Target, a GTPase from Haloferacales (possibly one domain of the protein): MLLTDTVGFISDLPHWLVESFQSTLDSVYHADLVLLVVDASEPIKEMREKLVTSHDTLRDRNEAPLLTVFNKTDLIDDAELDEKRAALSGIAPNPIAVSGKTGDSVDQLRERVEAELPDWETERLVVPMADETMSLVSWVHDHAYVDTESYGSEQVILEFEARPAIIEQARARAADLTPVESA

Starting binder, a nanobody: QVQLVESGGGLVQAGDSLRLSCAASGRAFRHHNYGWFRQALGKEREFVAVIGRLFGTTYYTDSVKGRFTISRDNAKNTVYLQMNSLKPEDTAVYYCARRRNLRPGVIPSPSSVNYWGQGTQVTVSS

Backbone model:
Amino acid sequence: MLLTDTVGFISDLPHWLVESFQSTLDSVYHADLVLLVVDASEPIKEMREKLVTSHDTLRDRNEAPLLTVFNKTDLIDDAELDEKRAALSGIAPNPIAVSGKTGDSVDQLRERVEAELPDWETERLVVPMADETMSLVSWVHDHAYVDTESYGSEQVILEFEARPAIIEQARARAADLTPVESA
Amino acid sequence: QVQLVESGGGLVQAGDSLRLSCAASGRAFRHHNYGWFRQALGKEREFVAVIGRLFGTTYYTDSVKGRFTISRDNAKNTVYLQMNSLKPEDTAVYYCARRRNLRPGVIPSPSSVNYWGQGTQVTVSS
């Protein structure tokens, strides 16, 4: 089982950017941070349309934070870049500007990605002893670092560390074990 | 619970080198950001260095750039601070810290820290 932080990409994926993140890539729907890459040399109208389309694609997936990346910023000047940041701030707050022509952009992007990735957290689950409980316990072991587990006559207690998205999934699965279904 | 235990402090002379170590408990060490802060007598605790969890990206306060190097060994659950060309103004208690993510260009503050070590004294005599 692989317990790693992952990055997902949406939109205009230049080859050099994908290569920079090879070992951390995952699908956008399973990633801990999603990068939305748009071409900053395009007119604001086209950039907005791509941003809106990408957000619509993700609207039912609100678990991972989204970082907007303005690519090809070497093709515009600082005044135009500032104008585009301001005009698009409602849908793309605090974007990072990059260029495939300079290696400095990769280091800056990596720094920003490390800053934006969610922290791993410690979680404590108390779940009832039921037929499906051991399946949940097995799932938590597969997706998290389990620090302790305790088996009582009526409940199981798990303490573990995981990404926020995994913790939310564990909580949802635990909620499905509540008495409503056994009643 | 996470425990952070610093070691390697001591009394040295200006120009000397010293290496601090921070042993972290727990099985999820590689998934966290770590750093060093220091507190001189009568001053507030200040940021020294940080190392990221994903790419190992490092940041340093300006006064230590080029002299100090932060590193990590995920196999040993240990963070290091190599301090070269030490100066009397480097005299402080040095604290290992496990931190929340930081925004680029923002000076890390103590409020960004989840867990602190007990500290180790570094004294640099002139």

The site ran from a target helix carrying Arg110 to Ala115, through a loop containing Leu117 to Trp120, onto strands bearing Tyr145 and Glu161. The nanobody's CDR2 lay against the helix, CDR1 covered Trp120 and Tyr145, and CDR3 reached the loop and Glu161. Numbering is sequential along each chain, with no antibody scheme applied.

None of these nanobodies was made or assayed, so all structures and binding effects are predictions. Each variant was compared with the template, meaning the best design up to that point.

R30E, in CDR1, left predicted affinity about the same. Arg30 had only grazed the target's Tyr145, which may be why reversing its charge mattered so little, though the variant could not be placed reliably on the target. The starting design remained the template.

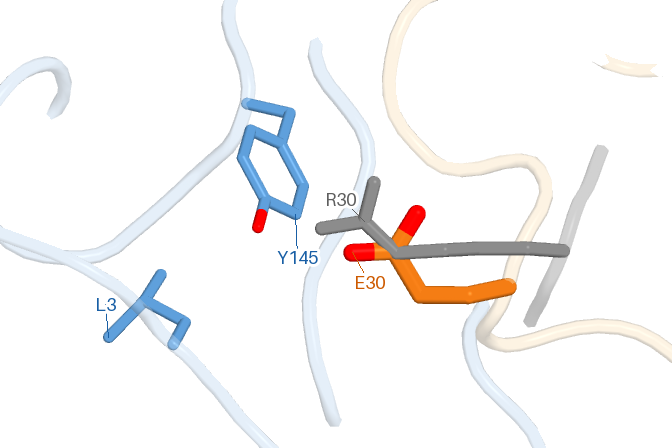
R30E near the target's Leu3 and Tyr145, with the old side chain gray, the new one orange and target residues blue. In every panel, a dashed line is a polar contact in that particular model; the text counts only contacts that most of the models share.

R100Y and N101Y, together in CDR3, also made no real difference to predicted affinity and were not kept. Arg100 had just brushed the target's Asp119, but Asn101 had hydrogen-bonded to Ala115, Leu117 and Asp119. Neither tyrosine held a steady contact, so the contacts do not explain why the loss was tolerated.

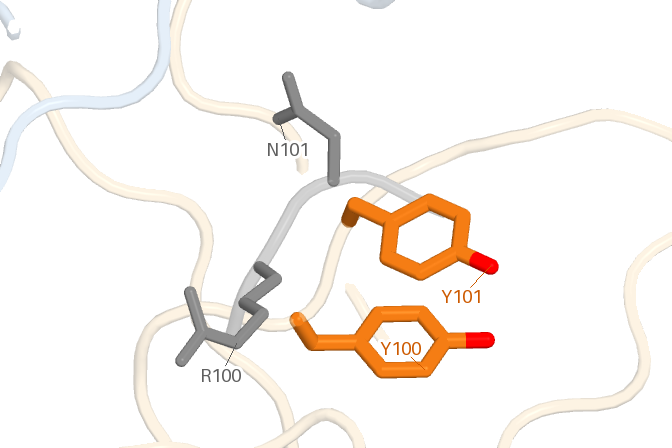
N101Y and R100Y, with the old binder laid onto the new pose and no target residue near enough to draw.

With F55Y and R100K, predicted affinity held level and the template stood. Phe55 in CDR2 had packed against the target's Phe21, Arg110, Val113 and Glu114, while Arg100 was peripheral. Tyrosine preserves the ring and lysine the charge, which could account for the tolerance, but the variant's pose was uncertain.

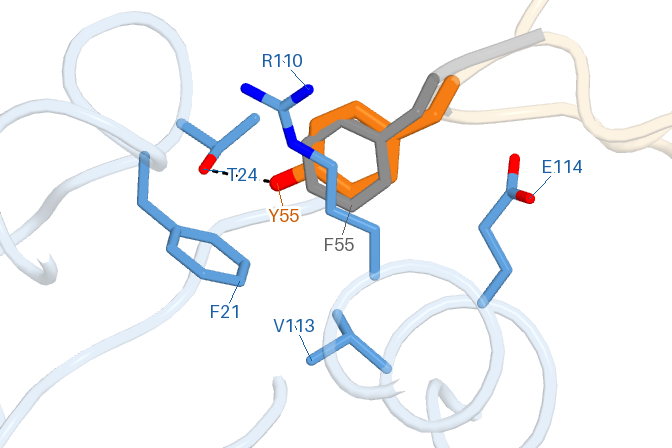
F55Y among the target's Phe21, Thr24, Arg110, Val113 and Glu114.

R30Y combined with R53K increased predicted affinity, and this variant became the template. Tyr30 found no steady partner. In CDR2, Arg53 had hydrogen-bonded to the backbone of the target's Leu117 and Pro118. Lys53 kept the Pro118 bond and the packing on Leu117, and added a salt bridge to Asp119, while neighbouring Leu54 lost a backbone bond to Glu114. Pairing lysine with that acidic loop residue plausibly helped, although neither edit was tried alone.

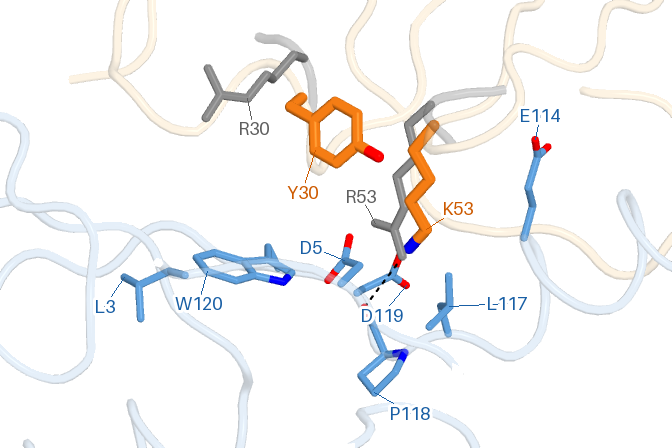
R53K and R30Y, with target residues including Leu117, Pro118, Asp119 and Trp120.

G56K with N101Y decreased predicted affinity sharply and was dropped. Gly56 in CDR2 had bonded through its backbone to the target's Glu114, and Asn101 had gripped the loop around Asp119. No dependable pose emerged. Tyr101 had been tolerated earlier, which casts suspicion on Lys56, though the template and partner edit differed.

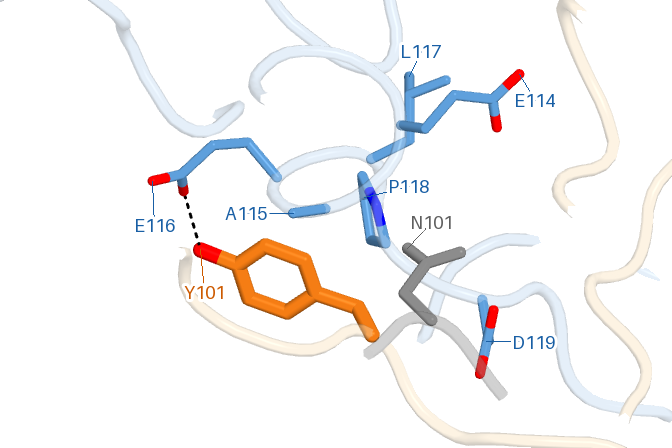
N101Y beside the target stretch from Glu114 to Asp119.

For G56S plus L102M, the decrease in predicted affinity was again large, and the template was retained. Leu102 in CDR3 had scarcely reached the target's Ala115, whereas Gly56 supplied that bond to Glu114. Glycine can adopt backbone angles that other residues resist, so even serine may have distorted CDR2. With two edits and an unresolved pose, that remains an inference.

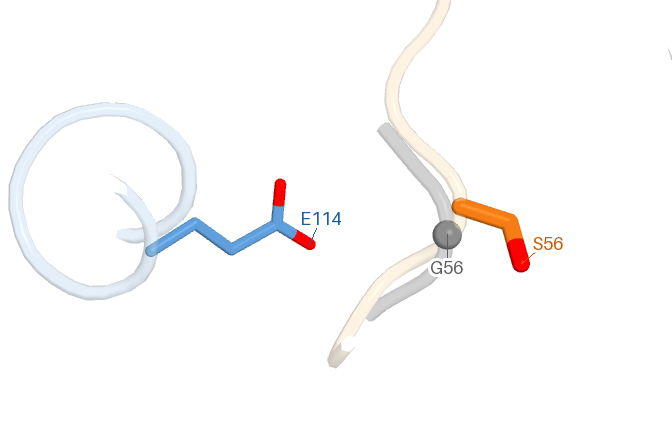
G56S next to the target's Glu114.

A28I and L102W together brought a steep decrease in predicted affinity and were discarded. Ala28 in CDR1 had nestled against the target's Tyr145 and Glu161, where a branched side chain might not fit. Tryptophan also added considerable bulk at the marginal position 102, and the model gave no trustworthy pose to separate the effects.

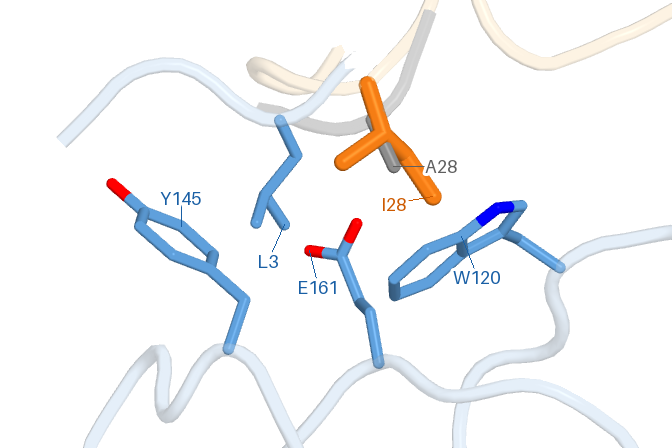
A28I among the target's Leu3, Trp120, Tyr145 and Glu161.

N33S, a single edit in CDR1, decreased predicted affinity and was not carried forward. Asn33 had hardly touched the target's Asp119, and serine made no lasting contact. Elsewhere, however, the binder's Thr57 lost its backbone bond to Glu114, and Arg98 lost its salt bridge to Glu161. Asn33 may therefore have helped position the binding loops from behind.

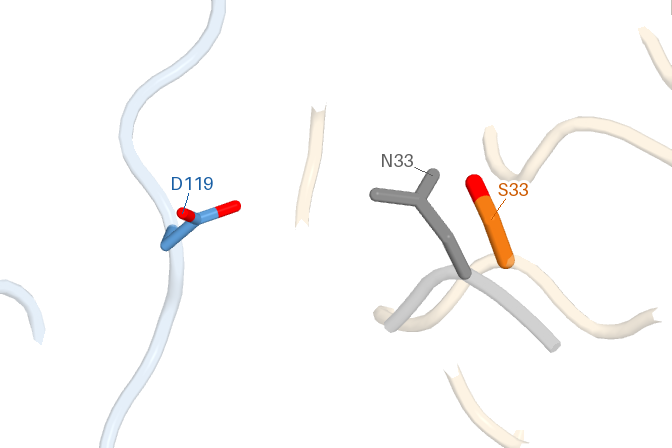
N33S near the target's Asp119.

Predicted affinity also decreased with F55P, leaving the template in place. Phe55 had both packed on the target's helical surface and made a backbone hydrogen bond to Glu114. Proline has no aromatic ring or backbone NH, and it restricts the loop's shape. The pose was unreliable, but those differences fit with tyrosine having been tolerated here.

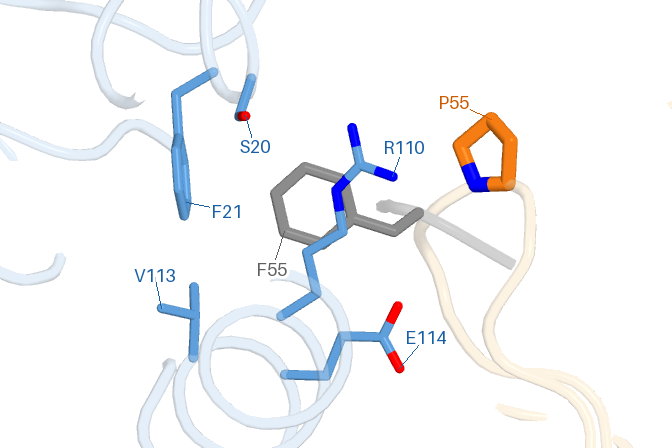
F55P laid onto the earlier design's pose, by the target's Phe21, Arg110, Val113 and Glu114.

R98L with P104L, both in CDR3, decreased predicted affinity greatly and went no further. Arg98 had formed the salt bridge to the target's Glu161, and Pro104 had rested on Glu111, Arg112 and Ala115. Leucine offers neither arginine's charge nor proline's rigidity, so either edit could have been responsible. The binder's placement was unclear.

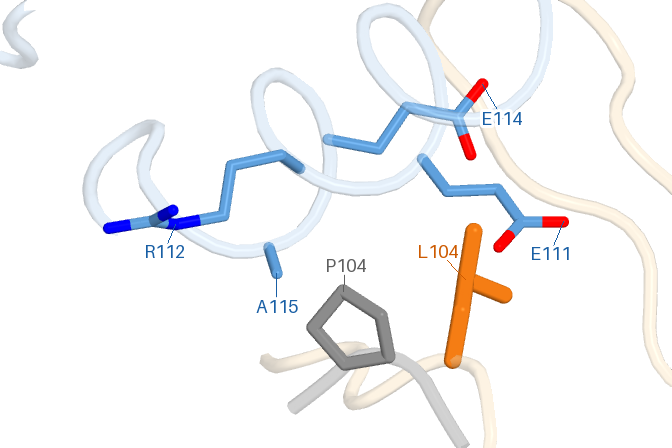
P104L laid onto the earlier design's pose, by the target's Glu111, Arg112, Glu114 and Ala115.

The pair A28L and R103V gave a large decrease in predicted affinity and was set aside. Arg103 in CDR3 had no regular partner on the target, while Ala28 sat against Tyr145 and Glu161. This second enlargement of position 28 strengthened the case for limited room there, though it too came with another edit and no firm pose.

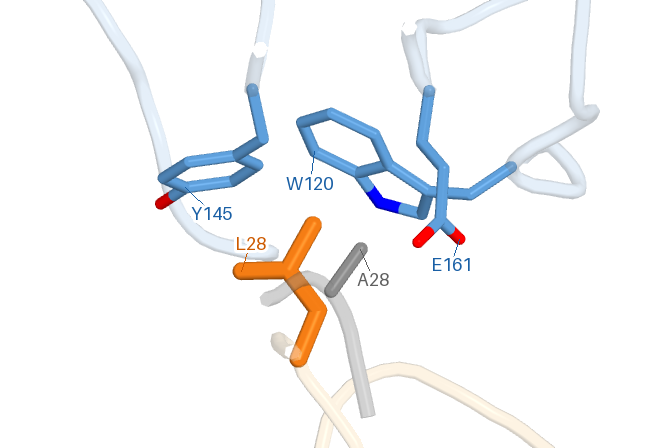
A28L facing the target's Trp120, Tyr145 and Glu161.

When H31F was combined with R98S, predicted affinity decreased steeply, so neither was kept. His31 in CDR1 had packed on the target's Thr4, Asp5, Trp120 and Tyr145, and hydrogen-bonded to Asp5 and the Leu3 backbone. Phenylalanine has a ring but no polar atoms in it, and serine cannot replace Arg98's salt bridge to Glu161. Both losses are plausible causes, but the pose could not be established.

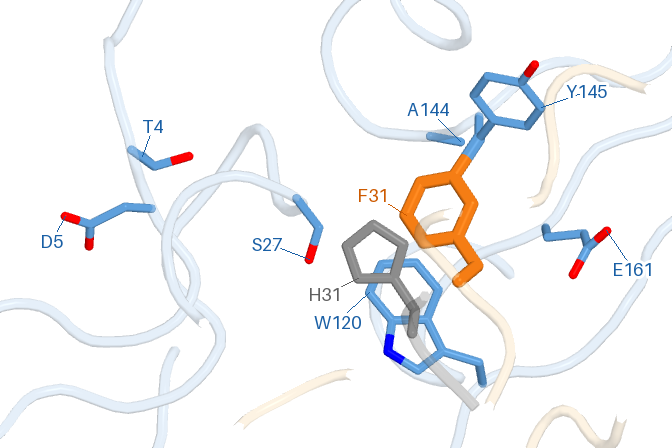
H31F with target residues including Thr4, Asp5, Trp120 and Tyr145.

G52N, alone in CDR2, increased predicted affinity and gave a new template. Gly52 had barely reached the target's Glu114, whereas asparagine packed against it and hydrogen-bonded to it. The binder's Tyr59 also gained packing on Glu111, while Pro104 lost contact with Arg112. A compact amide seemed well suited to filling the gap and donating a bond to the glutamate.

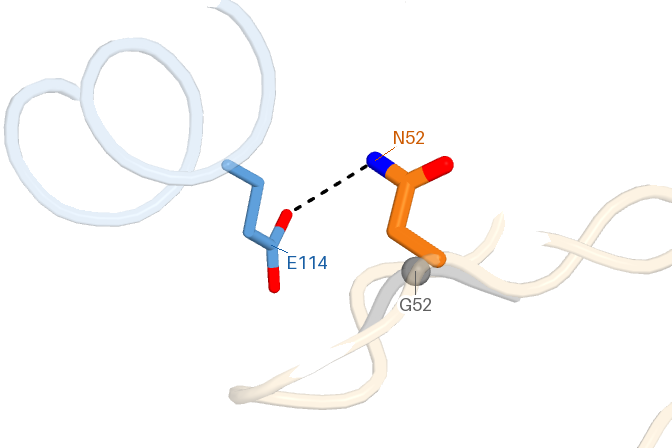
G52N beside the target's Glu114.

N52H and N101Q caused a large decrease in predicted affinity, and both asparagines stayed. Asn52 had bonded to the target's Glu114, and Asn101 to Leu117 and Asp119. Histidine and glutamine can also form hydrogen bonds, but their size and reach may have spoiled the geometry at either position. No convincing pose was available to check this.

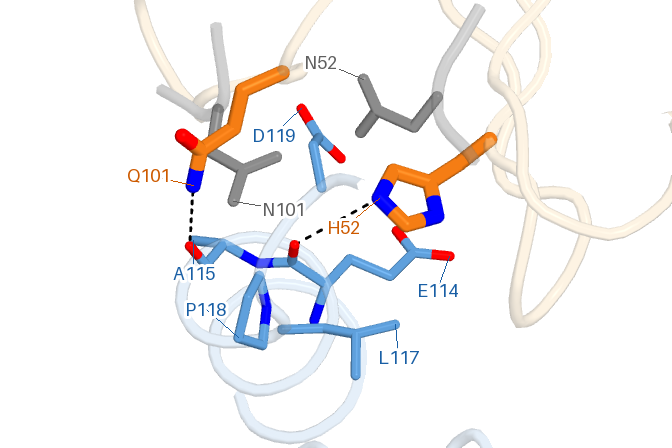
N101Q and N52H with the target's Glu114, Ala115, Leu117, Pro118 and Asp119.

Predicted affinity decreased heavily for Y59N with R100H, which were not adopted. Tyr59 in CDR2 had packed on the target's Glu111, while Arg100 only skimmed Asp119. Since earlier variants had tolerated replacing Arg100, losing the tyrosine ring is the likelier cause, but the edits were not separated and the pose was doubtful.

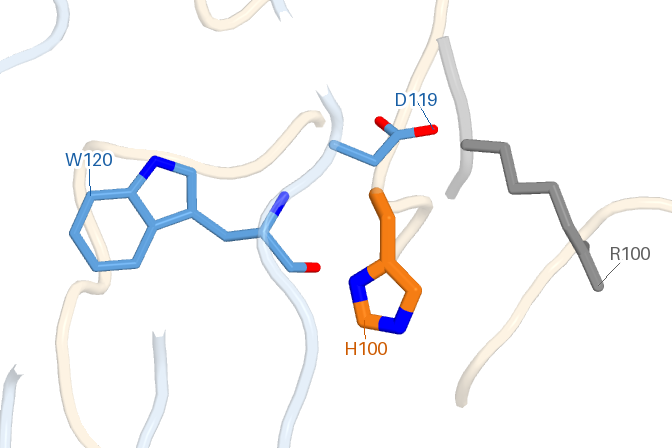
R100H laid onto the earlier design's pose, near the target's Asp119 and Trp120.

N101H by itself decreased predicted affinity sharply and was rejected. Histidine packed on the target's Glu114 and Ala115 and kept the backbone bond to Asp119, but lacked asparagine's side-chain bonds to Leu117 and Asp119. The binder's Tyr59 and Pro104 also lost their packing on Glu111, though Lys53 regained an Asp119 salt bridge that had lapsed. Asparagine appeared to fit this template particularly well, although the earlier neutral Tyr101 variant argues against an absolute requirement.

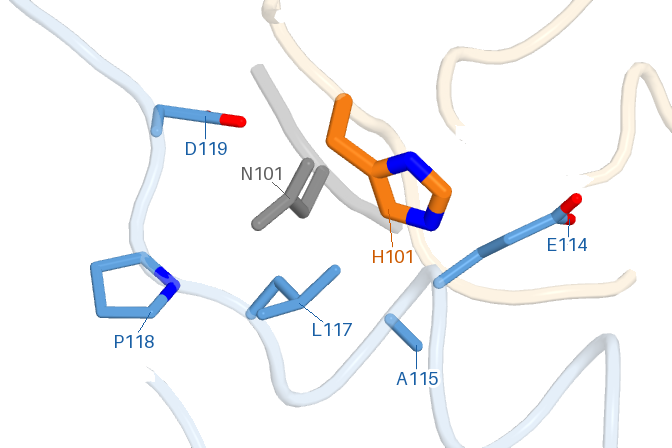
N101H against the target's Glu114, Ala115, Leu117, Pro118 and Asp119.

L54A together with Y115R increased predicted affinity, and both entered the template. In CDR2, Leu54 had by then only brushed several target residues, and alanine still grazed Glu114 and Leu117. The binder's Tyr115 in CDR3 had lightly touched the target's Thr122, and arginine made no stable contact. The contacts do not explain the gain. Trimming the leucine or adding positive charge toward an acidic target might have helped.

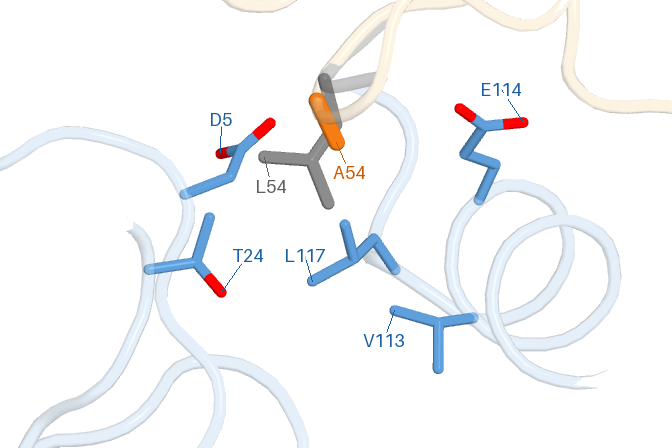
L54A near the target's Asp5, Thr24, Val113, Glu114 and Leu117.

That variant was the best overall, carrying R30Y, G52N, R53K, L54A and Y115R. Its predicted affinity was far above that of the starting nanobody, and its interface was modelled with moderate confidence.

Final binder: QVQLVESGGGLVQAGDSLRLSCAASGRAFYHHNYGWFRQALGKEREFVAVINKAFGTTYYTDSVKGRFTISRDNAKNTVYLQMNSLKPEDTAVYYCARRRNLRPGVIPSPSSVNRWGQGTQVTVSS

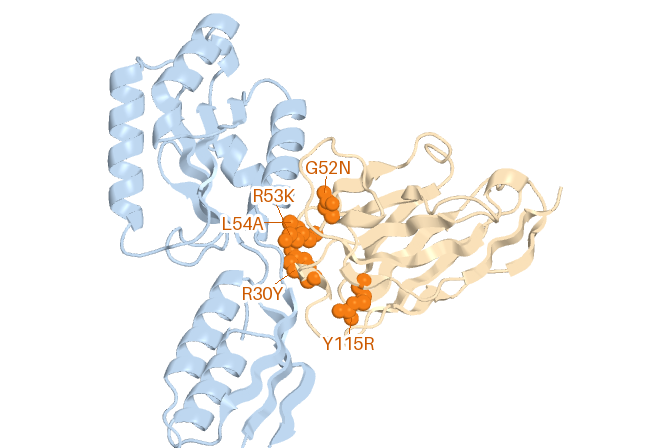
The whole final complex, with the target pale blue, the binder pale orange and side chains that differ from the start as orange spheres.

The predictions favored a binder that surrounded the target's Glu114 with hydrogen-bond donors, here Asn52, Thr57 and the backbone of residues 55 to 57. Beside them, an aromatic ring at binder position 55 covered Phe21 and Val113, while Tyr59 and Pro104 packed on Glu111. The target loop from Leu117 to Asp119 suited the short amide of Asn101, with Lys53 bonding to Pro118. Around the target's Trp120, Tyr145 and Glu161, the favored arrangement was a small Ala28, polar rings at His31 and His32, and a positive charge at Arg98. Tyr30 ended up packing on the target's Thr4.

The clearest edits to avoid, each predicted to weaken binding on its own, were serine at binder position 33, proline at 55 and histidine at 101. Enlarging Ala28, Asn52 or Gly56, or replacing His31, Tyr59, Arg98 or Pro104, also looked unfavorable, though that evidence came only from paired edits.